The target is a gp53-like domain-containing protein from Enterobacteriaceae: MMPVSRYLCIFINVGLQYSISEPDTETVVYTLPGGYKLMAFNRLVNNSTAVGTGVTTHITFPQAFPSRLIAVFATKKNYVQAVVSCENQSLTGFDAVVTLITTIAGGITSTRAMFFAIGK

The starting binder is a nanobody of 117 residues: QVQLVESGGGLVQSGDSLRLSCTASGRTSGLGVMGWYRQAPGKRRELVADIDSRGDTLYADSVKGRFTISRDNTKDTVYLQMNSLKPEDTAVYYCNADPGVSPLEYWGKGTQVTVSS

Structure prediction before any mutation:
């Protein structure tokens, strides 16, 4: 066991202290030292065509947080200007509420938003 | 660097079908959203349809039920099947690729679709 114990110490000292998961091009999950996770992901969200009407989409995190959600942030990706609120947060997901600031051409009722979440 | 090349445009009559293709070349790994925009004379460029690497699709209301977007990730190619074409669909159709969680996006040169009544 003495040679194995030395190799384990060397392996830890080389600093394999994080991992990256990219299950698709819309999703990145970093697992960091201390058990923290950072998640960046893009998802379709529902929206009305009327300014000021909030529409809710449930968003599931790419991976569940084991114990603590610290924060989740959202913004619209393109095509329409809107406010996105992240409500009813849990370890597995949250509700994205999308409210248009400008009208949307073409009657489009689903667009993309960008999300960032941190927890452990 | 990614280059997008569209094909399949042309002149057709009202009620006809066309299939547009767009093939990406270069550093194509990690392309997230691919799709189609169109611009008619005197109008702003508008989204027609897109599809992400998860297979989730988005359509403009004016084309729902008539147009179908699909994607072959093995060929880095996106397709737009356009059925029941109307004169209002006359435009230059542009392919677009957005690498997802990256700020860069790419555009093709466009292909003309003309629908006569």
């Amino acid at each position: 066991m003495m040679p194995v114990s030395r190799y384990l110490c060397i392996f830890i000292n080389v600093g394999l202290q994080y991992s990256i998961s990219e299950p698709d091009t819309e999703t990145v999950v970093y697992t960091l030292p201390g058990g923290y996770k950072l998640m960046a992901f893009n998802r379709l969200v529902n929206n009305s065509t009327a300014v000021g009407t909030g529409v809710t989409t449930h968003i599931t995190f790419p991976q569940a947080f084991p114990s603590r959600l610290i924060a989740v942030f959202a913004t619209k990706k393109n095509y329409v200007q809107a406010v996105v609120s992240c409500e009813n947060q849990s370890l597995t997901g949250f509700d994205a509420v999308v409210t248009l600031i400008t009208t949307i051409a073409g009657g489009i009722t689903s667009t993309r938003a960008m999300f960032f979440a941190i927890g452990k | 660097q990614v280059q997008l090349v569209e094909s399949g445009g042309g002149l057709v009559q009202s009620g006809d079908s066309l299939r547009l293709s767009c093939t990406a070349s270069g550093r194509t790994s990690g392309l997230g959203v691919m799709g189609w925009y169109r611009q008619a004379p005197g109008k702003r460029r508008e989204l027609v349809a897109d599809i992400d690497s998860r297979g989730d699709t988005l359509y403009a209301d004016s084309v729902k039920g008539r147009f179908t977007i699909s994607r072959d990730n093995t060929k880095d190619t996106v397709y737009l099947q356009m059925n029941s074409l109307k004169p209002e669909d006359t435009a230059v159709y542009y392919c677009n690729a957005d690498p997802g969680v990256s700020p860069l996006e790419y555009w093709g040169k466009g292909t003309q679709v003309t629908v006569s009544s």

Residues are numbered sequentially along each chain, without an antibody scheme. The site on the target combines strand residues (Thr27, Val28, Ala40 to Leu44, Ser110 to Arg112) with loop residues (Asp24 to Glu26, Lys77, Tyr79, Gly106 to Ile108). All the structures and outcomes here are computed, and none has been measured. Each mutant is compared with its parent, the best design up to that point.

Suppose we change the binder's Leu31 to Ile, in CDR1. Is it true that mutant and parent bind about equally? True, by prediction, and the parent stays. Both side chains only graze the target's Thr25, so rearranging the branch probably has little to disturb.

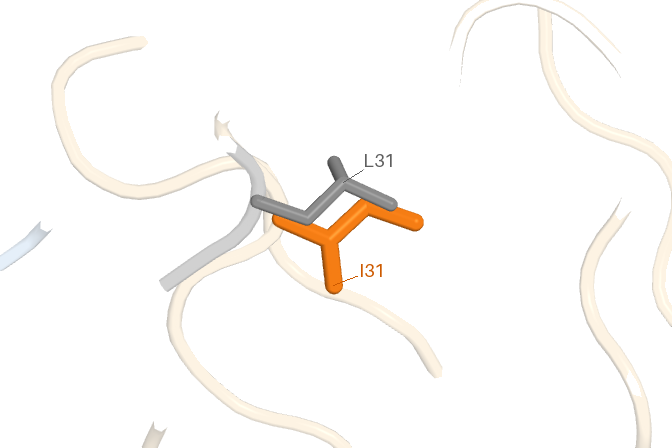
Leu31 to Ile, with the old side chain gray and the new one orange; target residues, blue in these close-ups, are too distant to be drawn here. These views use one predicted model apiece and draw its polar contacts as dashes; the description keeps to bonds found in a majority of the models.

Which does Ser53 to Lys give, a stronger binder or a weaker one? A weaker one, as modelled. This CDR2 serine hydrogen-bonds to the target's Thr25, including its backbone, whereas the mutant has no reliable placement. Lysine might seem suited to the acidic loop, but it may be too long for so close an approach.

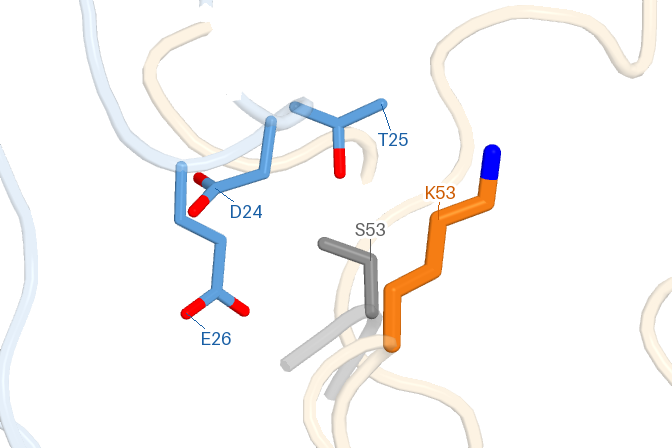
Ser53 to Lys, beside the target's Asp24, Thr25 and Glu26.

With Asp52 to Arg, also in CDR2, does the nanobody bind more or less avidly? Less avidly, the prediction says. Asp52 lies against the target's Glu26 and forms a salt bridge with its Arg112. Reversing the charge presumably turns that bridge into a repulsion, and the binding geometry becomes uncertain.

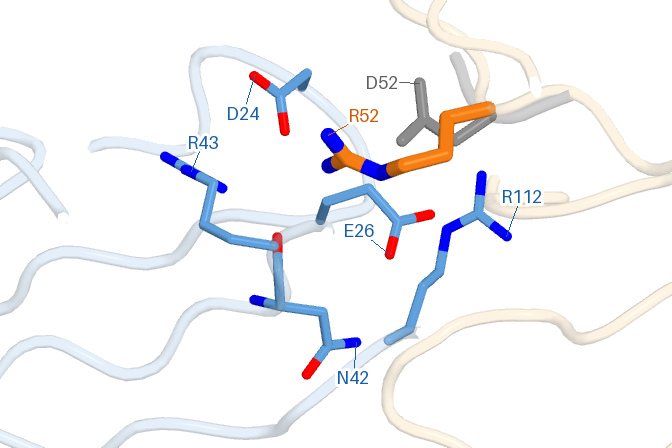
Asp52 to Arg, laid onto the parent's pose, with the target's Asp24, Glu26, Arg43 and Arg112.

What is your call on Asp50 to Tyr together with Asp56 to Met: keep, cut or indifferent? Cut, since predicted binding worsens. In the parent's CDR2, Asp50 makes a salt bridge with the target's Arg112, while Asp56 rests on the target's Leu44 and hydrogen-bonds to Arg112 through its own backbone. The mutant finds no convincing fit. Losing negative charge near the arginine is a plausible cause, though we cannot divide the blame.

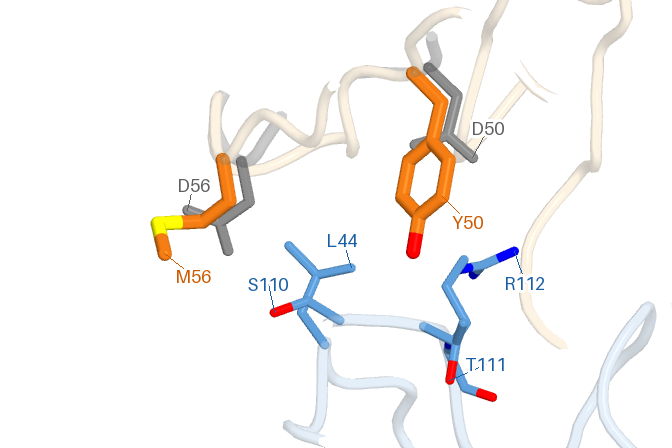
Asp50 to Tyr and Asp56 to Met, with the target's Leu44, Ser110, Thr111 and Arg112.

Would Asp56 to Arg, by itself, make a better or a worse binder? A worse one, by computation, with no dependable pose. Arginine still has the backbone that bonded to the target's Arg112, so the trouble probably lies in its side chain, which brings bulk and positive charge to a neighbourhood that is already positive.

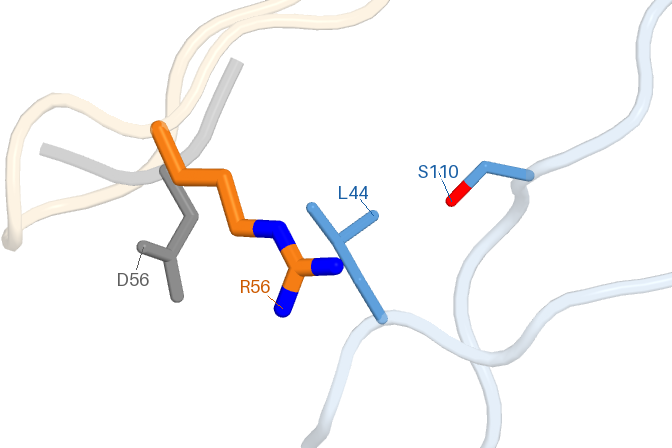
Asp56 to Arg, near the target's Leu44 and Ser110.

True or false: Ser53 to Gly leaves binding about where it was? False; the mutant is predicted to bind better, and it becomes the parent. The serine's hydrogen bonds to the target's Thr25 give way to light contact along Asp24, Thr25 and Glu26. Those contacts alone do not explain the gain. Perhaps glycine's small size and flexible backbone let CDR2 settle more comfortably, which would also fit the result with lysine.

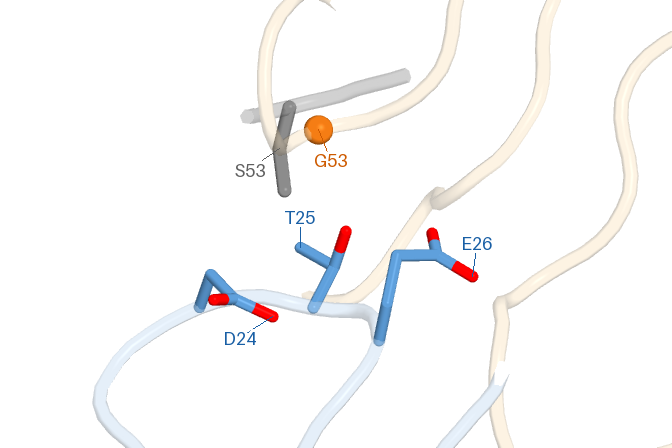
Ser53 to Gly, beside the target's Asp24, Thr25 and Glu26.

On this Gly53 parent, is Asp56 to Asn stronger or weaker? Much weaker, in the prediction. The contacts with the target's Leu44 and Arg112 can no longer be placed with confidence. Asparagine keeps nearly the shape of aspartate but lacks its charge, which suggests that the charge matters even without a direct salt bridge.

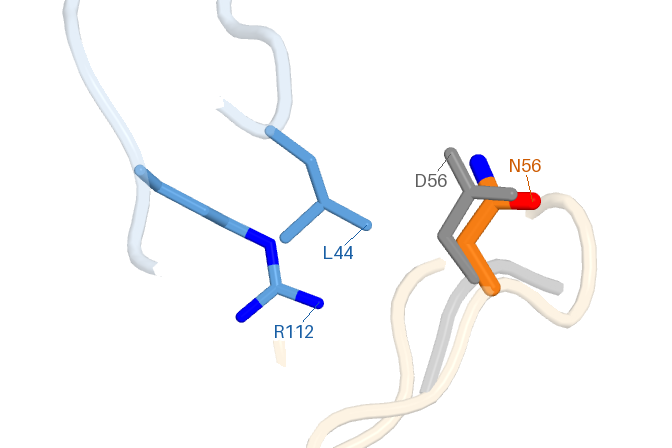
Asp56 to Asn, laid onto the parent's pose, with the target's Leu44 and Arg112.

Can you tell whether Leu31 to Gly plus Ile51 to Asp binds more or less avidly? Far less avidly, as modelled, and without a settled pose. The binder's Leu31 only brushes the target's Thr25, and its Ile51 only brushes Arg112, so lost contacts explain little. Position 51 usually points into a nanobody's core, where a charge could upset CDR2, but either mutation may be responsible.

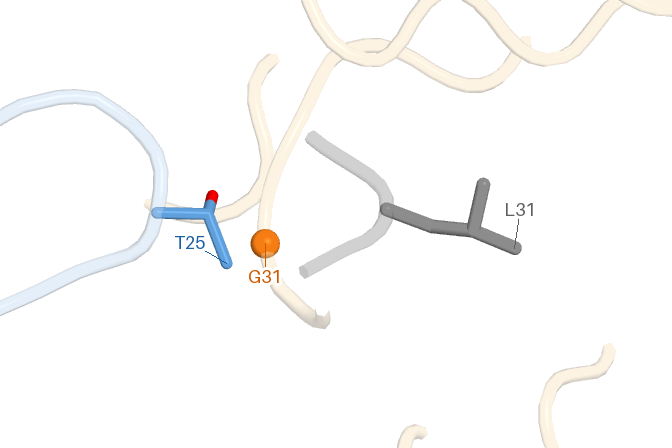
Leu31 to Gly, laid onto the parent's pose, with the target's Thr25.

Would you keep or cut Gly32 to Leu paired with Asp56 to Val? Cut; predicted binding falls sharply, and the pose is in doubt. Gly32, in CDR1, skims the target's Thr25 and Glu26, where leucine might be crowded. Valine, meanwhile, removes the charge beside the target's Arg112. Since other replacements of Asp56 do harm alone, we learn little about position 32.

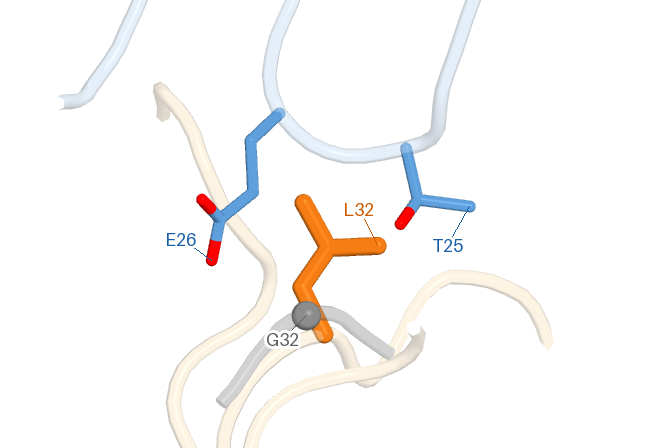
Gly32 to Leu, beside the target's Thr25 and Glu26.

Does Arg54 to Gln turn this into a better or a worse binder? A much worse one, by prediction. This CDR2 arginine lies against the target's Asp24, Glu26 and Arg43, forming a salt bridge with Asp24. Glutamine would relieve the like-charge encounter with Arg43, yet the mutant has no clear seat on the target. The attraction to the acidic loop apparently outweighs that repulsion.

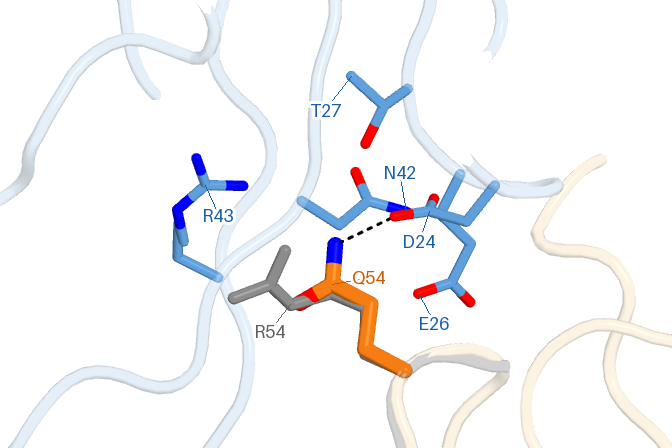
Arg54 to Gln, among the target's Asp24, Glu26, Thr27, Asn42 and Arg43.

Take Ile51 to Val along with Asp52 to Asn. Is it true that this mutant binds about as well as the parent? False; its computed binding is far worse, and its placement unreliable. Ile51 hardly meets the target's Arg112, whereas Asp52 forms a salt bridge with it that neutral asparagine cannot make. That loss is the likelier cause, although the valine is not tested separately.

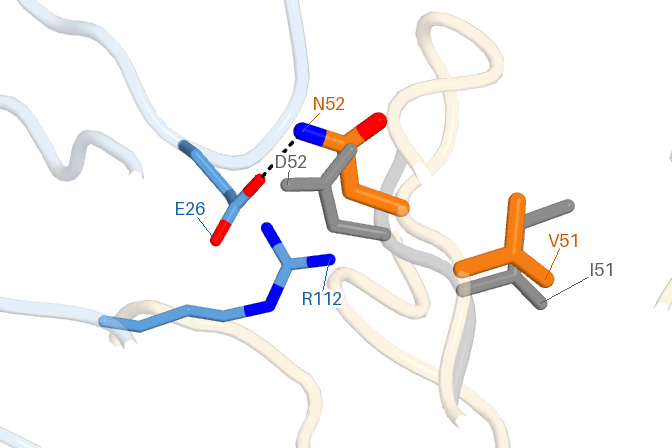
Asp52 to Asn and Ile51 to Val, with the target's Glu26 and Arg112.

Which better describes Gly32 to Asn combined with Val101 to Ser, stronger or weaker? Weaker by a wide margin, according to the prediction, which yields no trustworthy complex. Gly32 lightly touches the target's Thr25 and Glu26, and Val101, in CDR3, has no lasting contact, so the parent's contacts offer little explanation. Either mutation might alter the shape of its loop.

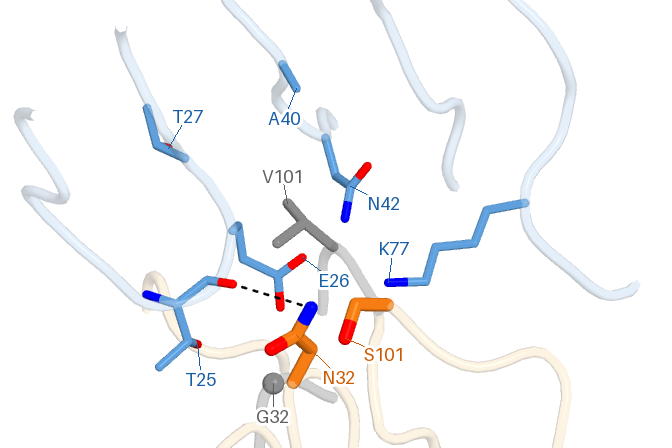
Gly32 to Asn and Val101 to Ser, with the target's Thr25, Glu26, Thr27, Ala40, Asn42 and Lys77.

Does Leu31 to His bind more or less avidly than the parent? About equally, as predicted, so the parent stands. A glancing contact with the target's Thr25 becomes a hydrogen bond from the binder's backbone. Notice that a new hydrogen bond need not bring a better design.

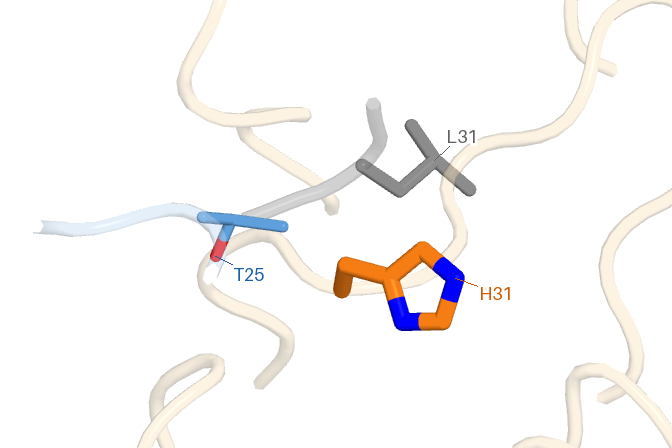
Leu31 to His, with the parent laid onto the mutant's pose, beside the target's Thr25.

Keep, cut or indifferent for Arg54 to Tyr? Cut, for modelled binding is far worse and no firm pose emerges. Tyrosine offers a broad surface and a hydroxyl but, like glutamine, cannot form the salt bridge with the target's Asp24. Together these mutants point to a need for positive charge here.

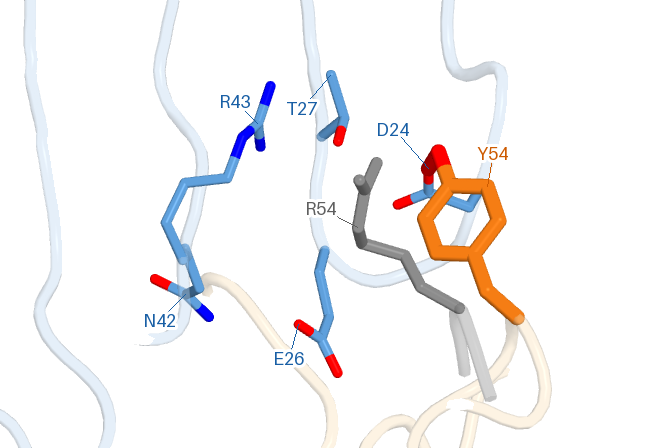
Arg54 to Tyr, among the target's Asp24, Glu26, Thr27, Asn42 and Arg43.

How would you assess Asp56 to His, as a better binder or a worse one? A far worse one, in the calculation. A ring might be expected to sit well on the target's Leu44, but neither that contact nor the bond to Arg112 can be established. Every replacement tried here gives up the negative charge, making that the simplest shared explanation.

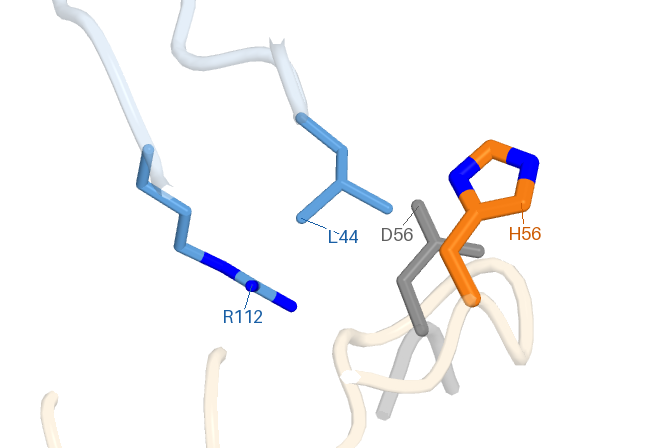
Asp56 to His, with the target's Leu44 and Arg112.

True or false: Asp50 to Leu binds about as well as the parent? False; it is predicted to bind much worse, with its position on the target unresolved. In this parent, Asp50 hydrogen-bonds to the target's Tyr79 as well as pairing with Arg112. Leucine is similar in size but can do neither, and probably leaves both polar groups poorly satisfied.

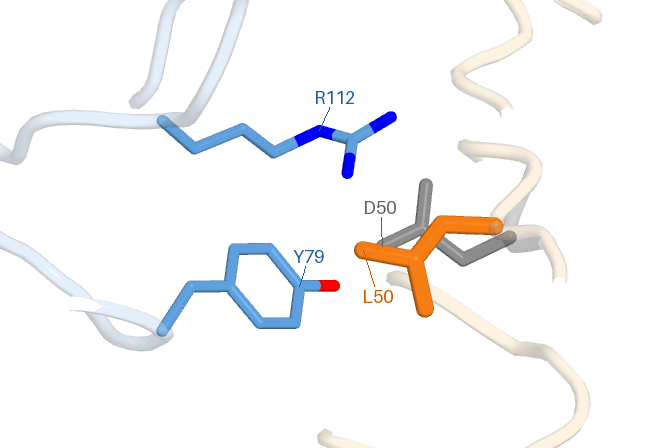
Asp50 to Leu, laid onto the parent's pose, with the target's Tyr79 and Arg112.

Is the mutant carrying Leu31 to Tyr and Pro99 to Val stronger or weaker? Far stronger, by prediction, and both mutations pass into the new parent. Tyr31 hydrogen-bonds through its backbone to the target's Thr25, where leucine only brushed it. In CDR3, Val99 just reaches Thr25, while proline had no consistent contact.

Elsewhere, the backbone of the binder's Val33 gains a hydrogen bond to the target's Glu26, and Val101 bonds to Thr25 backbone to backbone, although the binder's Asp98 now lies near the like-charged Glu26. Removing the rigid proline may let CDR3 close on the target's loop. His31 makes the same kind of bond as Tyr31 without a gain, but neither of the present mutations is tested alone, so the credit belongs to the pair.

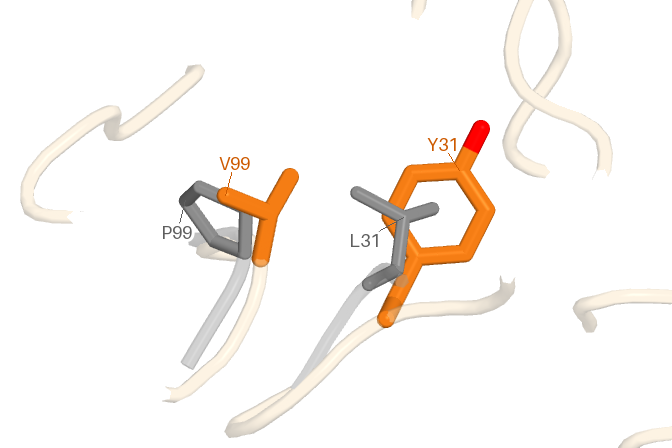
Leu31 to Tyr and Pro99 to Val, with no target residue close enough to be drawn.

Will Ser102 to Gly, in CDR3, bind more or less avidly than this parent? More avidly, as modelled, and it is carried forward. Neither residue holds a contact with the target, but the neighbouring Val101 now rests against the target's Ala40. The effect seems indirect, with glycine perhaps allowing a bend that seats the valine.

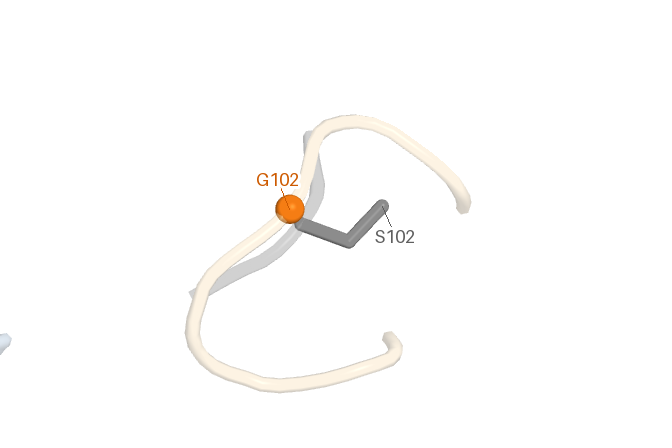
Ser102 to Gly, with no target residue close enough to be drawn.

That mutant is the best design overall, carrying Leu31 to Tyr, Ser53 to Gly, Pro99 to Val and Ser102 to Gly. It is predicted to bind far better than the starting nanobody, and its interface is modelled with confidence.

Its sequence is: QVQLVESGGGLVQSGDSLRLSCTASGRTSGYGVMGWYRQAPGKRRELVADIDGRGDTLYADSVKGRFTISRDNTKDTVYLQMNSLKPEDTAVYYCNADVGVGPLEYWGKGTQVTVSS

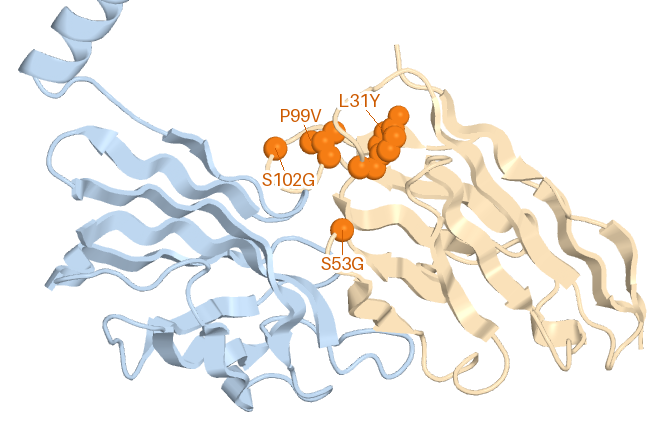
The whole final complex, with the target pale blue, the binder pale orange and the side chains that differ from the start as orange spheres.

So what does this target want from a binder? The predictions favor matched charges in CDR2: aspartates at 50 and 52 to pair with the target's Arg112, another at 56 nearby, and arginine at 54 for the target's Asp24. Neutralizing or reversing any of these is best avoided, as is lysine at 53.

They also favor loops that bring their backbone to the target's Thr25 and Glu26, as the binder's Tyr31, Val33, Gly53 and Val101 do in the final model. That means glycine at 53 and 102, and Tyr31 together with Val99, with Val101 lying against the target's Glu26 to Val28 and Ala40. Gly32 and Ile51 are prudently left alone, though they are only ever changed in pairs with other residues.

Around this centre, the binder's Tyr37, Leu47 and Leu58 give hydrophobic cover to the target's Tyr79 and Ile108, its Asp61 bonds to Gly106 backbone to backbone, and its Asp98 pairs with Lys77. No mutant tests these positions, so their value is inferred from the modelled complex alone.